# Reading the interface between an antibody and a DUF433 protein

The target is a DUF433 domain-containing protein from Chloroflexota, and the sequence shown may be one domain of it. The binder is an antibody Fv.

Target: MTIERTTHPYIIRNTAIYAGEPIIEGTRTTVRHVILLFQSGQDPEEIADSQHLSLAQVYDAISYFYDHEEEIRHYISHGE

Starting design: VH: EVQLVESGGGLVQPGGSLRLSCAASGYLSDDFLLHWVRQAPGKGLEWVGMIPWKYGFERFNPNFKDRFTISADTSKNTAYLQMNSLRAEDTAVYYCATSNTEINALDYWGQGTLVTVSS VL: DIQMTQSPSSLSASVGDRVTITCKSSQSIYSLYRKRNRLAWYQQKPGKAPKLLIYWASTLQSGVPSRFSGSGSGTDFTLTISSLQPEDFATYYCQQSYGSSYTFGQGTKVEIK

Predicted starting complex, target first:
Amino acid sequence: MTIERTTHPYIIRNTAIYAGEPIIEGTRTTVRHVILLFQSGQDPEEIADSQHLSLAQVYDAISYFYDHEEEIRHYISHGE
Amino acid sequence: EVQLVESGGGLVQPGGSLRLSCAASGYLSDDFLLHWVRQAPGKGLEWVGMIPWKYGFERFNPNFKDRFTISADTSKNTAYLQMNSLRAEDTAVYYCATSNTEINALDYWGQGTLVTVSS
Amino acid sequence: DIQMTQSPSSLSASVGDRVTITCKSSQSIYSLYRKRNRLAWYQQKPGKAPKLLIYWASTLQSGVPSRFSGSGSGTDFTLTISSLQPEDFATYYCQQSYGSSYTFGQGTKVEIK
């Protein structure tokens, strides 16, 4: 098990969780999951409420996506 | 611009299953969402659920969880509504409709297909 | 889920009348992210699919006559038809798209007096 912190304060990788896919620290919620909800038309405040996250966590995941678009789009396309 | 044609409605026994199709014409961009909306005879509109055309998660009205499934086949430009364990109260006209993530309003609608659940 | 309540359930009116229909949501449907109320209005005639009239509470859909207008914010919304025309006799629905489940009002039937 290896935990890798990112430059985004709420986003980490843990090799024991989804093979190190970027997640929100302290949860099993992936950045991919947040982005898929966002792309489905849910606003950040709705995502925060439904996923039991703070608004800061949700916006940090969205920010991570824009800093790492190729990575997250790869997970979206191949993870289904 | 976008045309939608539903098919697959008909008479089915209680407890039965039915799959509805929504064939779209034209190009559907990445931000398109396909919705199912139903209307029982003489009643109002009820949102069944939706599926993003390309990326995202489907969402359902909680009243239909576990009985209905929405899917899409982008190669056939078609979305589907699978209905299982049908009940008399599921009798309705089923519409497909589109929205996008920007406006989130149902701007294009098909003509509807009637599902009758009756013994 | 966010409940949408329309008033009245039906009304009778004459051609030329000003008609107002109200819609109230059980909680705010204003999106801070989009700076919009996520509220739409639809018209439905017998035997036909609904037609989008207004989205974001007050934005008129392309091709919809300017006699239709929408107003309100937060939880209270109004559809106004400034001078009712013969083709406007129909049932009208509001709909919220803010929550995880979209919900419609129960509808308002506008009939010829």

The site on the target centers on a helical stretch from H33 to S40, a short G41–D43 loop, and the following helix, which carries acidic E45 and E46. Binder residues are always marked heavy or light, and unmarked residues belong to the target. Numbering is sequential along each chain, not an antibody scheme.

All structures and outcomes here are computed, not measured. Each mutant is built on and compared with the template, meaning the best design so far.

## 1. Heavy P52Y and heavy N104L

This mutant is predicted to perform far better than the template. In CDR-H2, the proline packs against S40, while the tyrosine also reaches Q39. In CDR-H3, the asparagine only grazes G41, whereas leucine settles against it. Glycine leaves its backbone exposed, so a nonpolar neighbor plausibly fits well.

Heavy R59 and light R34 gain hydrogen bonds to S40 and the F38 backbone, although light L32 and light Y33 give up some contacts. The two changes share the credit, and both enter the template.

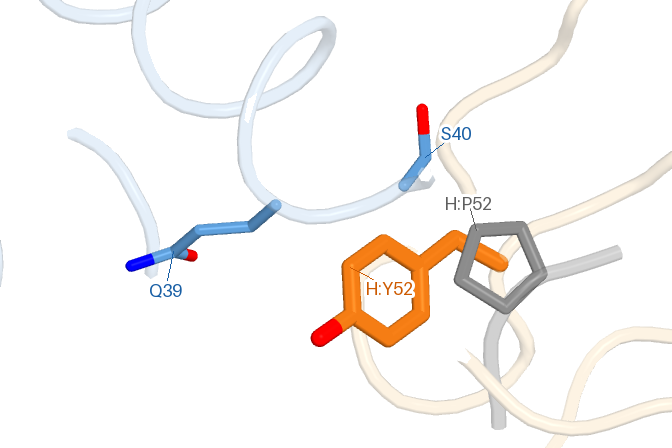
Heavy P52Y beside Q39 and S40, with the old side chain gray, the new one orange and target residues blue. The close-ups each come from a single predicted structure, whose polar contacts are dashed; only those that persist from model to model count as bonds in the text.

## 2. Heavy M50Y, light S31Y and light Y33W

The predicted effect on binding is strongly unfavorable, and no reliable pose emerges. In the template's CDR-L1, light S31 hydrogen-bonds to D43 and light Y33 rests on F38; heavy M50 in CDR-H2 brushes S40. All three replacements are bulkier, so crowding is a possible cause.

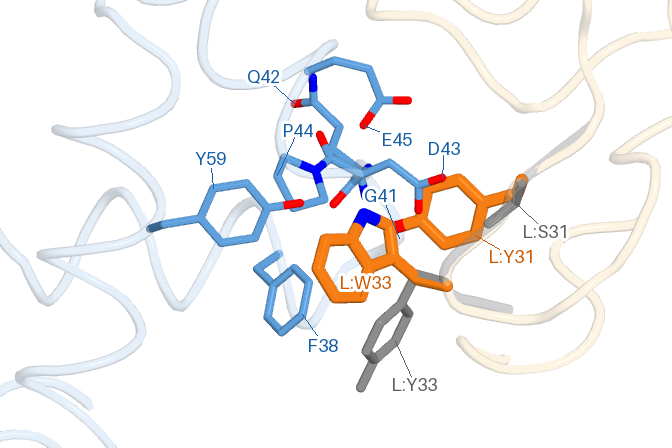
Light Y33W and light S31Y, laid onto the template's pose near F38, D43 and P44.

## 3. Heavy Y55M, heavy L104Y and light L32R

Modelled association deteriorates sharply. None of the new residues holds a steady contact. Heavy position 55, in CDR-H2, loses its packing on L36 and I76, heavy 104 leaves G41, and light 32 loses its faint touch on D43. Packing on Q39, F38 and E46 disappears elsewhere. Flexible methionine may cover the L36–I76 patch less well than a broad ring does.

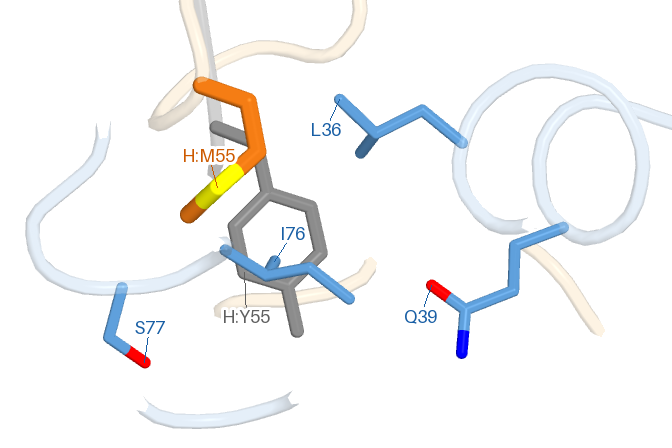
Heavy Y55M near L36, Q39 and I76.

## 4. Heavy T101S and light G99P

This mutant is expected to lower affinity greatly. Proline in CDR-L3 packs on E46, which glycine only skims, and serine in CDR-H3 keeps just the faint Q39 contact, not the one with S40. Heavy Y52 gains a hydrogen bond to Q39 and some packing appears elsewhere, but heavy R59 and light R34 lose bonds to S40 and F38. These mixed shifts do not explain so large a drop.

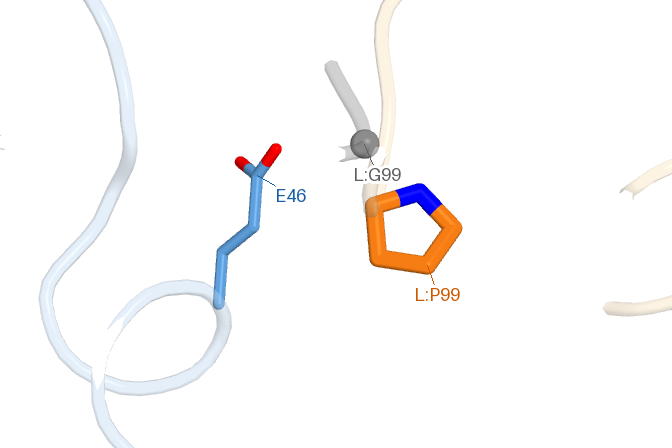
Light G99P beside E46.

## 5. Light Y33K, light R34Y and light R38F

In the model, this mutant performs far worse than the template and has no dependable pose. The changes remove the CDR-L1 ring that lies on F38, and two arginines. Light R34 bonds to the F38 backbone, while light R38 bonds to the G41 backbone and forms a salt bridge with D43. Phenylalanine can supply neither that charge nor that hydrogen bond.

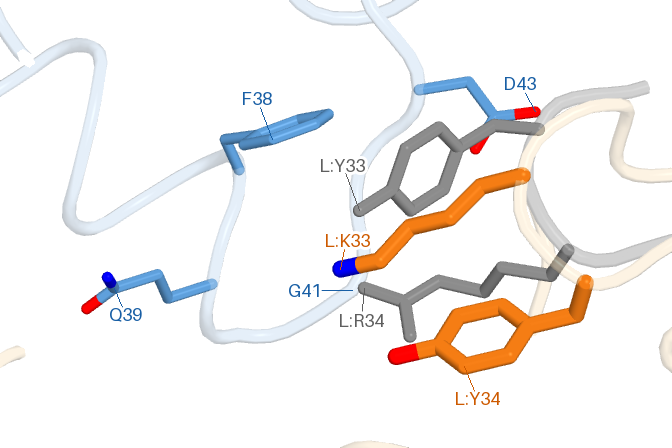
Light Y33K and light R34Y, placed on the template's pose around F38, G41 and D43.

## 6. Heavy F57Y and light R34N

The computed verdict is strongly unfavorable, with no trustworthy placement. Heavy F57, in CDR-H2, packs against H33, L36 and L37, a largely nonpolar surface where an added hydroxyl might lack a partner. Asparagine at light 34 is shorter than arginine and uncharged, so it may miss the F38 backbone. Either change could be responsible.

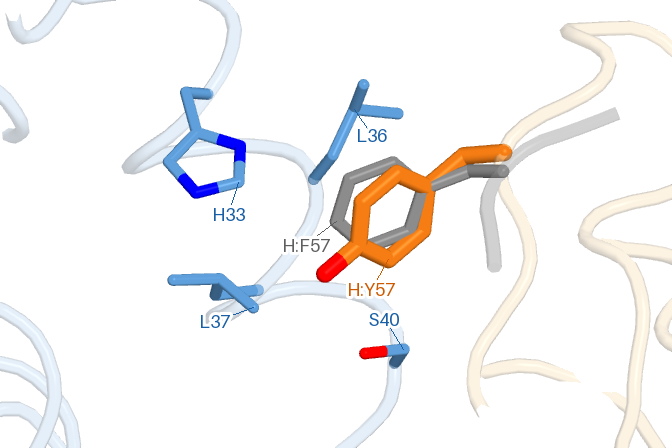
Heavy F57Y beside H33, L36 and L37.

## 7. Heavy L33F, heavy M50R and light Y33G

Predicted association falls steeply, and the pose becomes uncertain. Heavy L33 in CDR-H1 and heavy M50 both sit at the edge of contact with S40, where a ring and a long charged chain may be hard to accommodate. Glycine at light 33 leaves no side chain to cover F38.

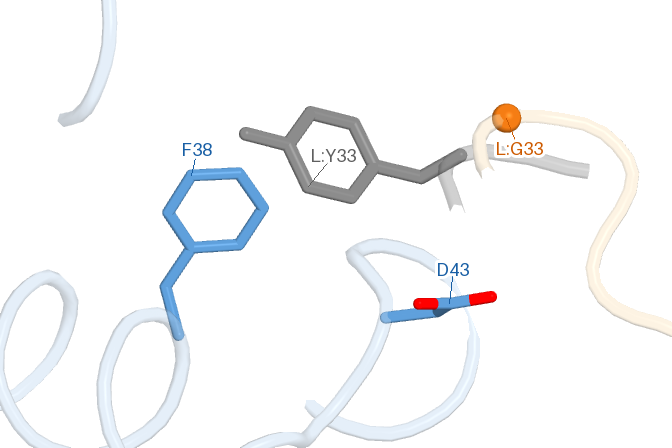
Light Y33G, overlaid on the template's pose near F38 and D43.

## 8. Light L32E and light R34T

This pair is predicted to cut affinity heavily and yields no convincing pose. Light L32 grazes D43, so glutamate would put one negative charge near another. Threonine at light 34 also gives up arginine's reach and charge. Together they make CDR-L1 less positive, which probably suits this acidic region poorly.

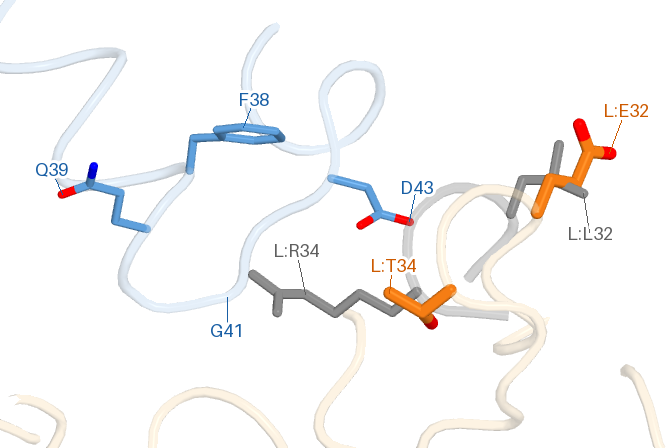
Light R34T and light L32E, laid onto the template's pose near F38 and D43.

## 9. Heavy F57M and light Y98W

This mutant is computed to perform worse than the template. Methionine keeps the phenylalanine's contacts with H33, L36 and L37. Tryptophan in CDR-L3 keeps the tyrosine's packing on D43 and E46 and adds a hydrogen bond to D43. Light Y33 and light S100 gain contacts too, so the contacts alone do not account for the decline.

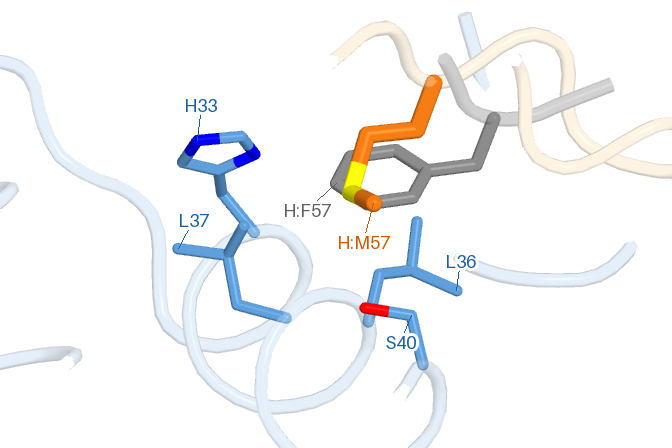
Heavy F57M against H33, L36 and L37.

## 10. Heavy R59M, light S31K and light Y33F

The predicted effect is strongly unfavorable, and the binder cannot be placed reliably. Heavy R59, in CDR-H2, packs on L37 and Q42 and bonds to both the side chain and backbone of S40; methionine cannot donate those bonds. Lysine complements D43 in charge but may be too long for the serine's place. Light 33 keeps its ring and loses only its hydroxyl.

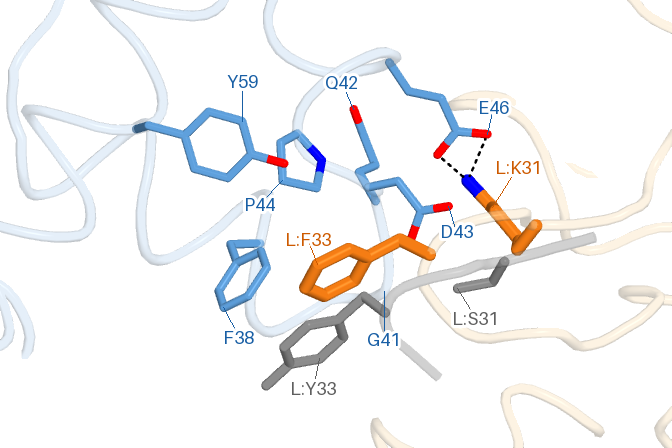
Light Y33F and light S31K near F38, D43 and P44.

## 11. Heavy Y52R, heavy R59H and light Y33R

Association seems to weaken greatly in the model, leaving no firm pose. Arginines replace two rings, one packed on Q39 and S40 and the other on F38. Histidine at heavy 59 is probably too short to reproduce the bonds to S40. Adding positive charge is evidently not enough for this target.

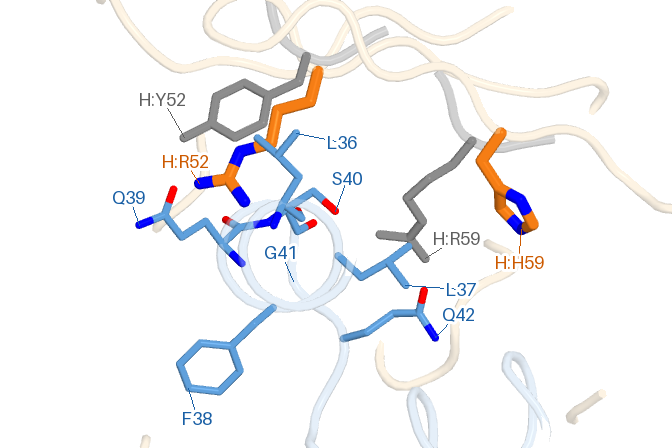
Heavy R59H and heavy Y52R, set on the template's pose near L37, Q39, S40 and Q42.

## 12. Heavy Y52S, heavy F57S and light L32K

This mutant is expected to lower affinity, and its pose shifts. Serine at heavy 52 only skims Q39. Serine at heavy 57 bonds to Q39 in place of packing on H33, L36 and L37, and the lysine brushes E45 rather than D43. Heavy Y55 moves from L36 and I76 to Q39. The new contacts around Q39 and S40 apparently do not repay the lost nonpolar packing.

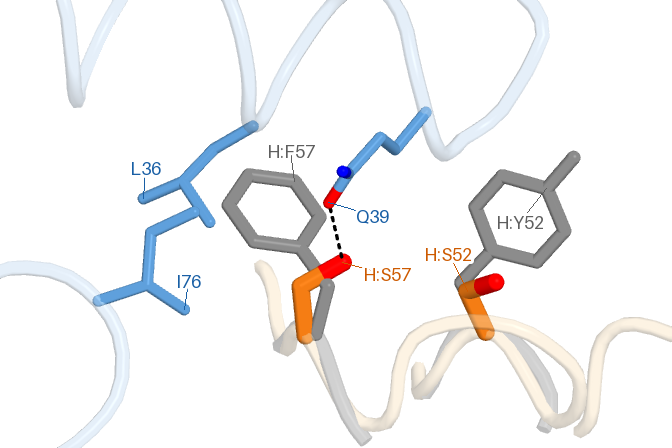
Heavy F57S and heavy Y52S near L36, Q39 and I76, with the old binder laid onto the new pose.

## 13. Heavy Y55H, heavy L104V and light R34K

Predicted performance is far below the template's, with no credible pose. Each change looks conservative but shortens a contacting side chain. Histidine offers less surface to L36 and I76, valine has less reach toward G41, and lysine keeps the charge without arginine's spread of hydrogen-bond donors.

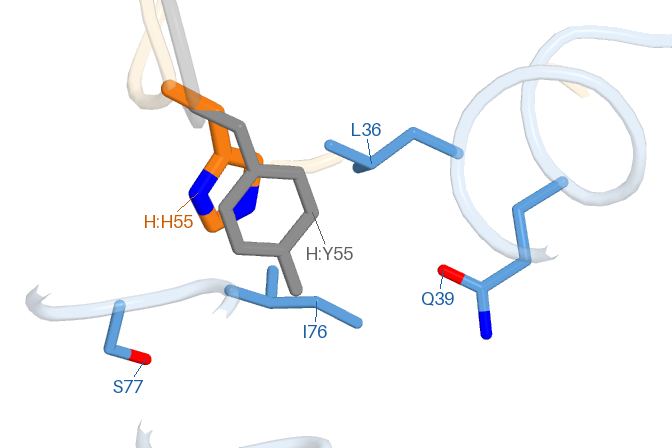
Heavy Y55H, overlaid on the template's pose near L36, Q39 and I76.

## 14. Heavy Y55V and light S31H

The computed effect is strongly unfavorable, and the pose is again unresolved. Valine is nonpolar but may be too short to span L36 and I76. Histidine at light 31 puts a ring where a small hydroxyl bonds to D43, and may not fit there.

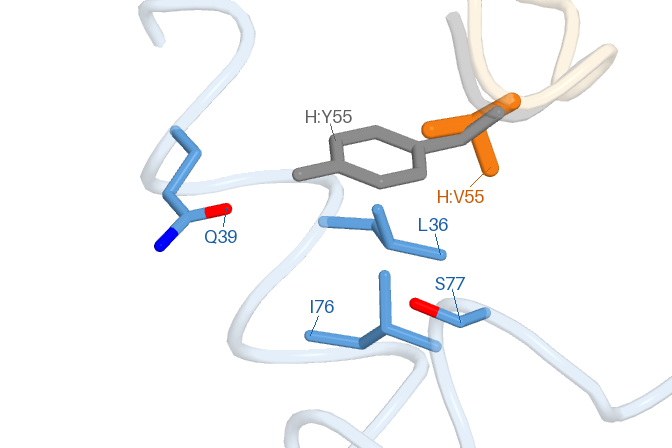
Heavy Y55V, placed on the template's pose near L36 and I76.

## 15. Heavy L33N, heavy Y55W and light S100Y

Modelled association improves. Asparagine turns the leucine's glancing contact with S40 into a hydrogen bond to its backbone. Tryptophan keeps the packing on L36 and I76 and adds a bond to Q39, plausibly through its ring NH. In CDR-L3, tyrosine packs on L37 and S50, where serine only brushes Q42, E46 and S50.

Heavy R59 trades its S40 bonds for one to Q42. Light R34 releases the F38 backbone and now engages G41 and D43, while light L32 regains a backbone bond to E45. No single change can claim the gain, and all three join the template.

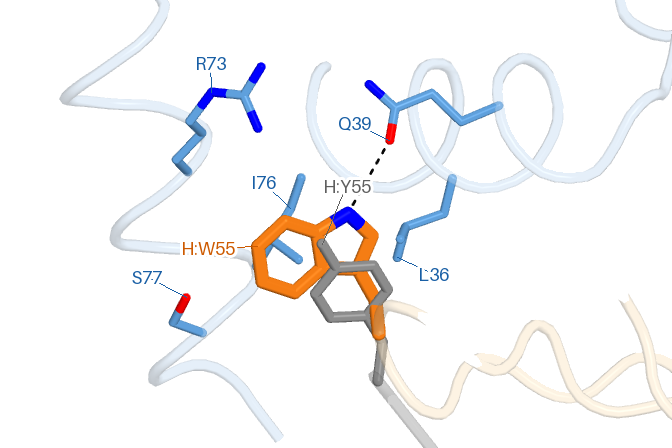
Heavy Y55W among L36, Q39 and I76.

## 16. Heavy R59E, light R34Y and light Y98F

This mutant is predicted to lower affinity greatly and gives no reliable pose. Glutamate reverses the charge of the residue that lies on L37 and bonds to Q42. Tyrosine at light 34 cannot keep the salt bridge with D43, and light 98, packed on E45 and E46, loses its hydroxyl. Losing two arginines against an acidic site is a plausible cause.

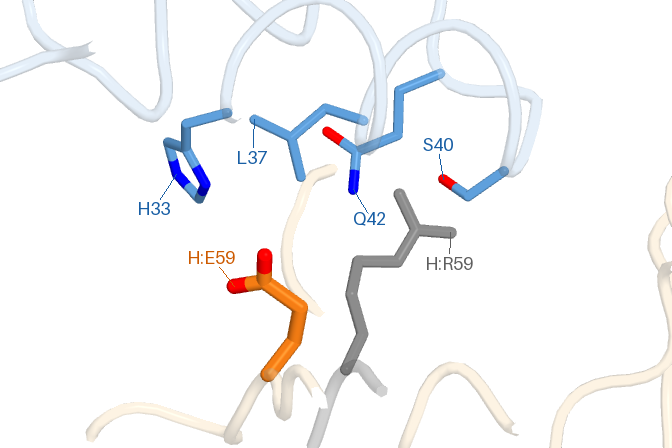
Heavy R59E near L37, S40 and Q42.

## 17. Heavy F57Y, heavy L104Y and light Y33H

The mutant is computed to perform far worse than the template, without a settled pose. A hydroxyl again enters the H33–L36–L37 patch, and a large ring replaces the leucine on G41. Histidine offers a smaller, more polar surface to F38, D43 and P44. Which change matters most is unclear.

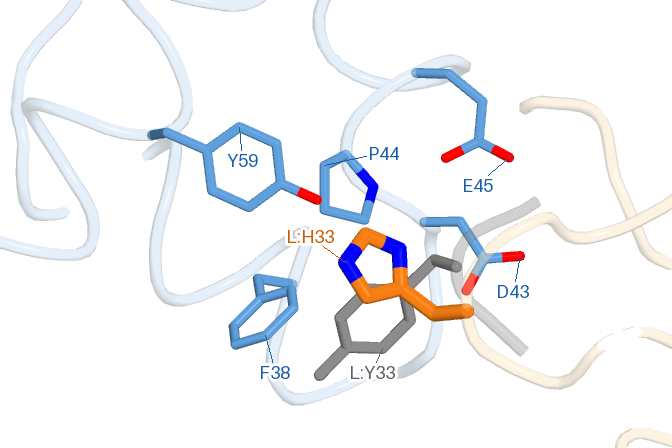
Light Y33H, laid onto the template's pose near F38, D43 and P44.

## 18. Heavy G56L, heavy E58R and heavy L106M

The predicted effect on binding is favorable. None of these positions, two in CDR-H2 and one in CDR-H3, steadily touches the target before or after. Light R34 even loses its contacts with G41 and D43, so the contacts do not explain the gain. Altered loop shape or a more positive net charge might contribute. All three changes are kept.

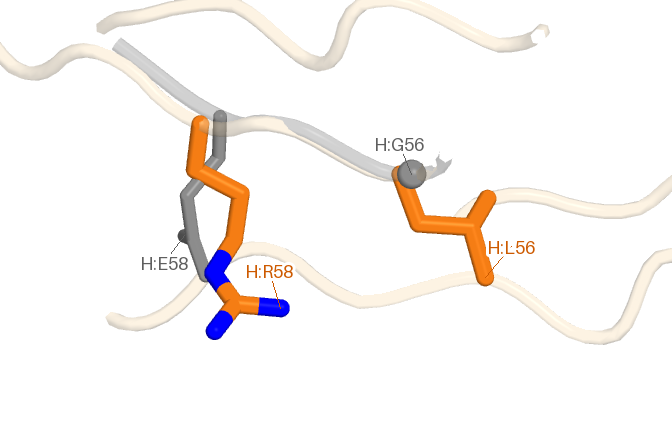
Heavy G56L and heavy E58R, with no target residue close enough to be drawn.

## The resulting design

Mutant 18 is the best overall, predicted to be far better than the start and to have a confidently modelled interface. It carries heavy L33N, P52Y, Y55W, G56L, E58R, N104L and L106M, plus light S100Y.

Final design: VH: EVQLVESGGGLVQPGGSLRLSCAASGYLSDDFNLHWVRQAPGKGLEWVGMIYWKWLFRRFNPNFKDRFTISADTSKNTAYLQMNSLRAEDTAVYYCATSNTEILAMDYWGQGTLVTVSS VL: DIQMTQSPSSLSASVGDRVTITCKSSQSIYSLYRKRNRLAWYQQKPGKAPKLLIYWASTLQSGVPSRFSGSGSGTDFTLTISSLQPEDFATYYCQQSYGYSYTFGQGTKVEIK

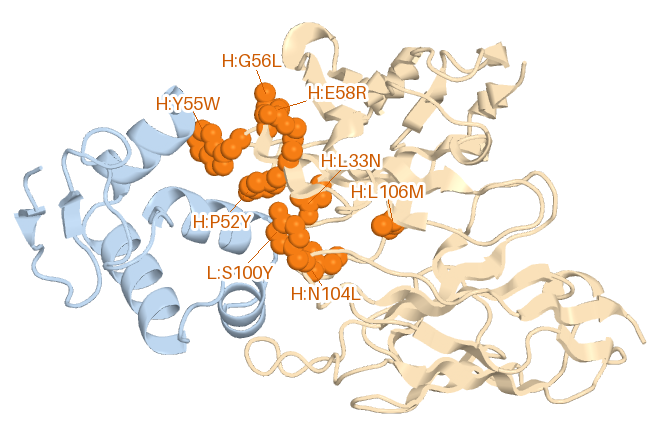
The whole final complex, with the target pale blue, the binder pale orange and side chains that differ from the start as orange spheres.

## What this target wants

Every mutant combines changes, so these preferences are inferences. Along the first helix, the predictions favor broad rings: heavy W55 on L36 and I76, heavy F57 on H33, L36 and L37, heavy Y52 on Q39 and S40, and light Y100 on L37 and S50. Light Y33 covers F38 and P44, and every mutant that replaces it loses its pose.

Around the loop, they favor well-placed hydrogen-bond donors: heavy N33 for the S40 backbone, heavy R59 for Q42, small light S31 for D43, and light R38 for G41 and D43. Leucine at heavy 104 suits G41, and light Y98 lies against E45 and E46. Light R34 is also worth keeping despite its lost contacts, since every mutant lacking it fares far worse.

The predictions argue against shrinking the rings, enlarging light S31, removing the interface arginines, or placing acidic side chains near D43 and Q42.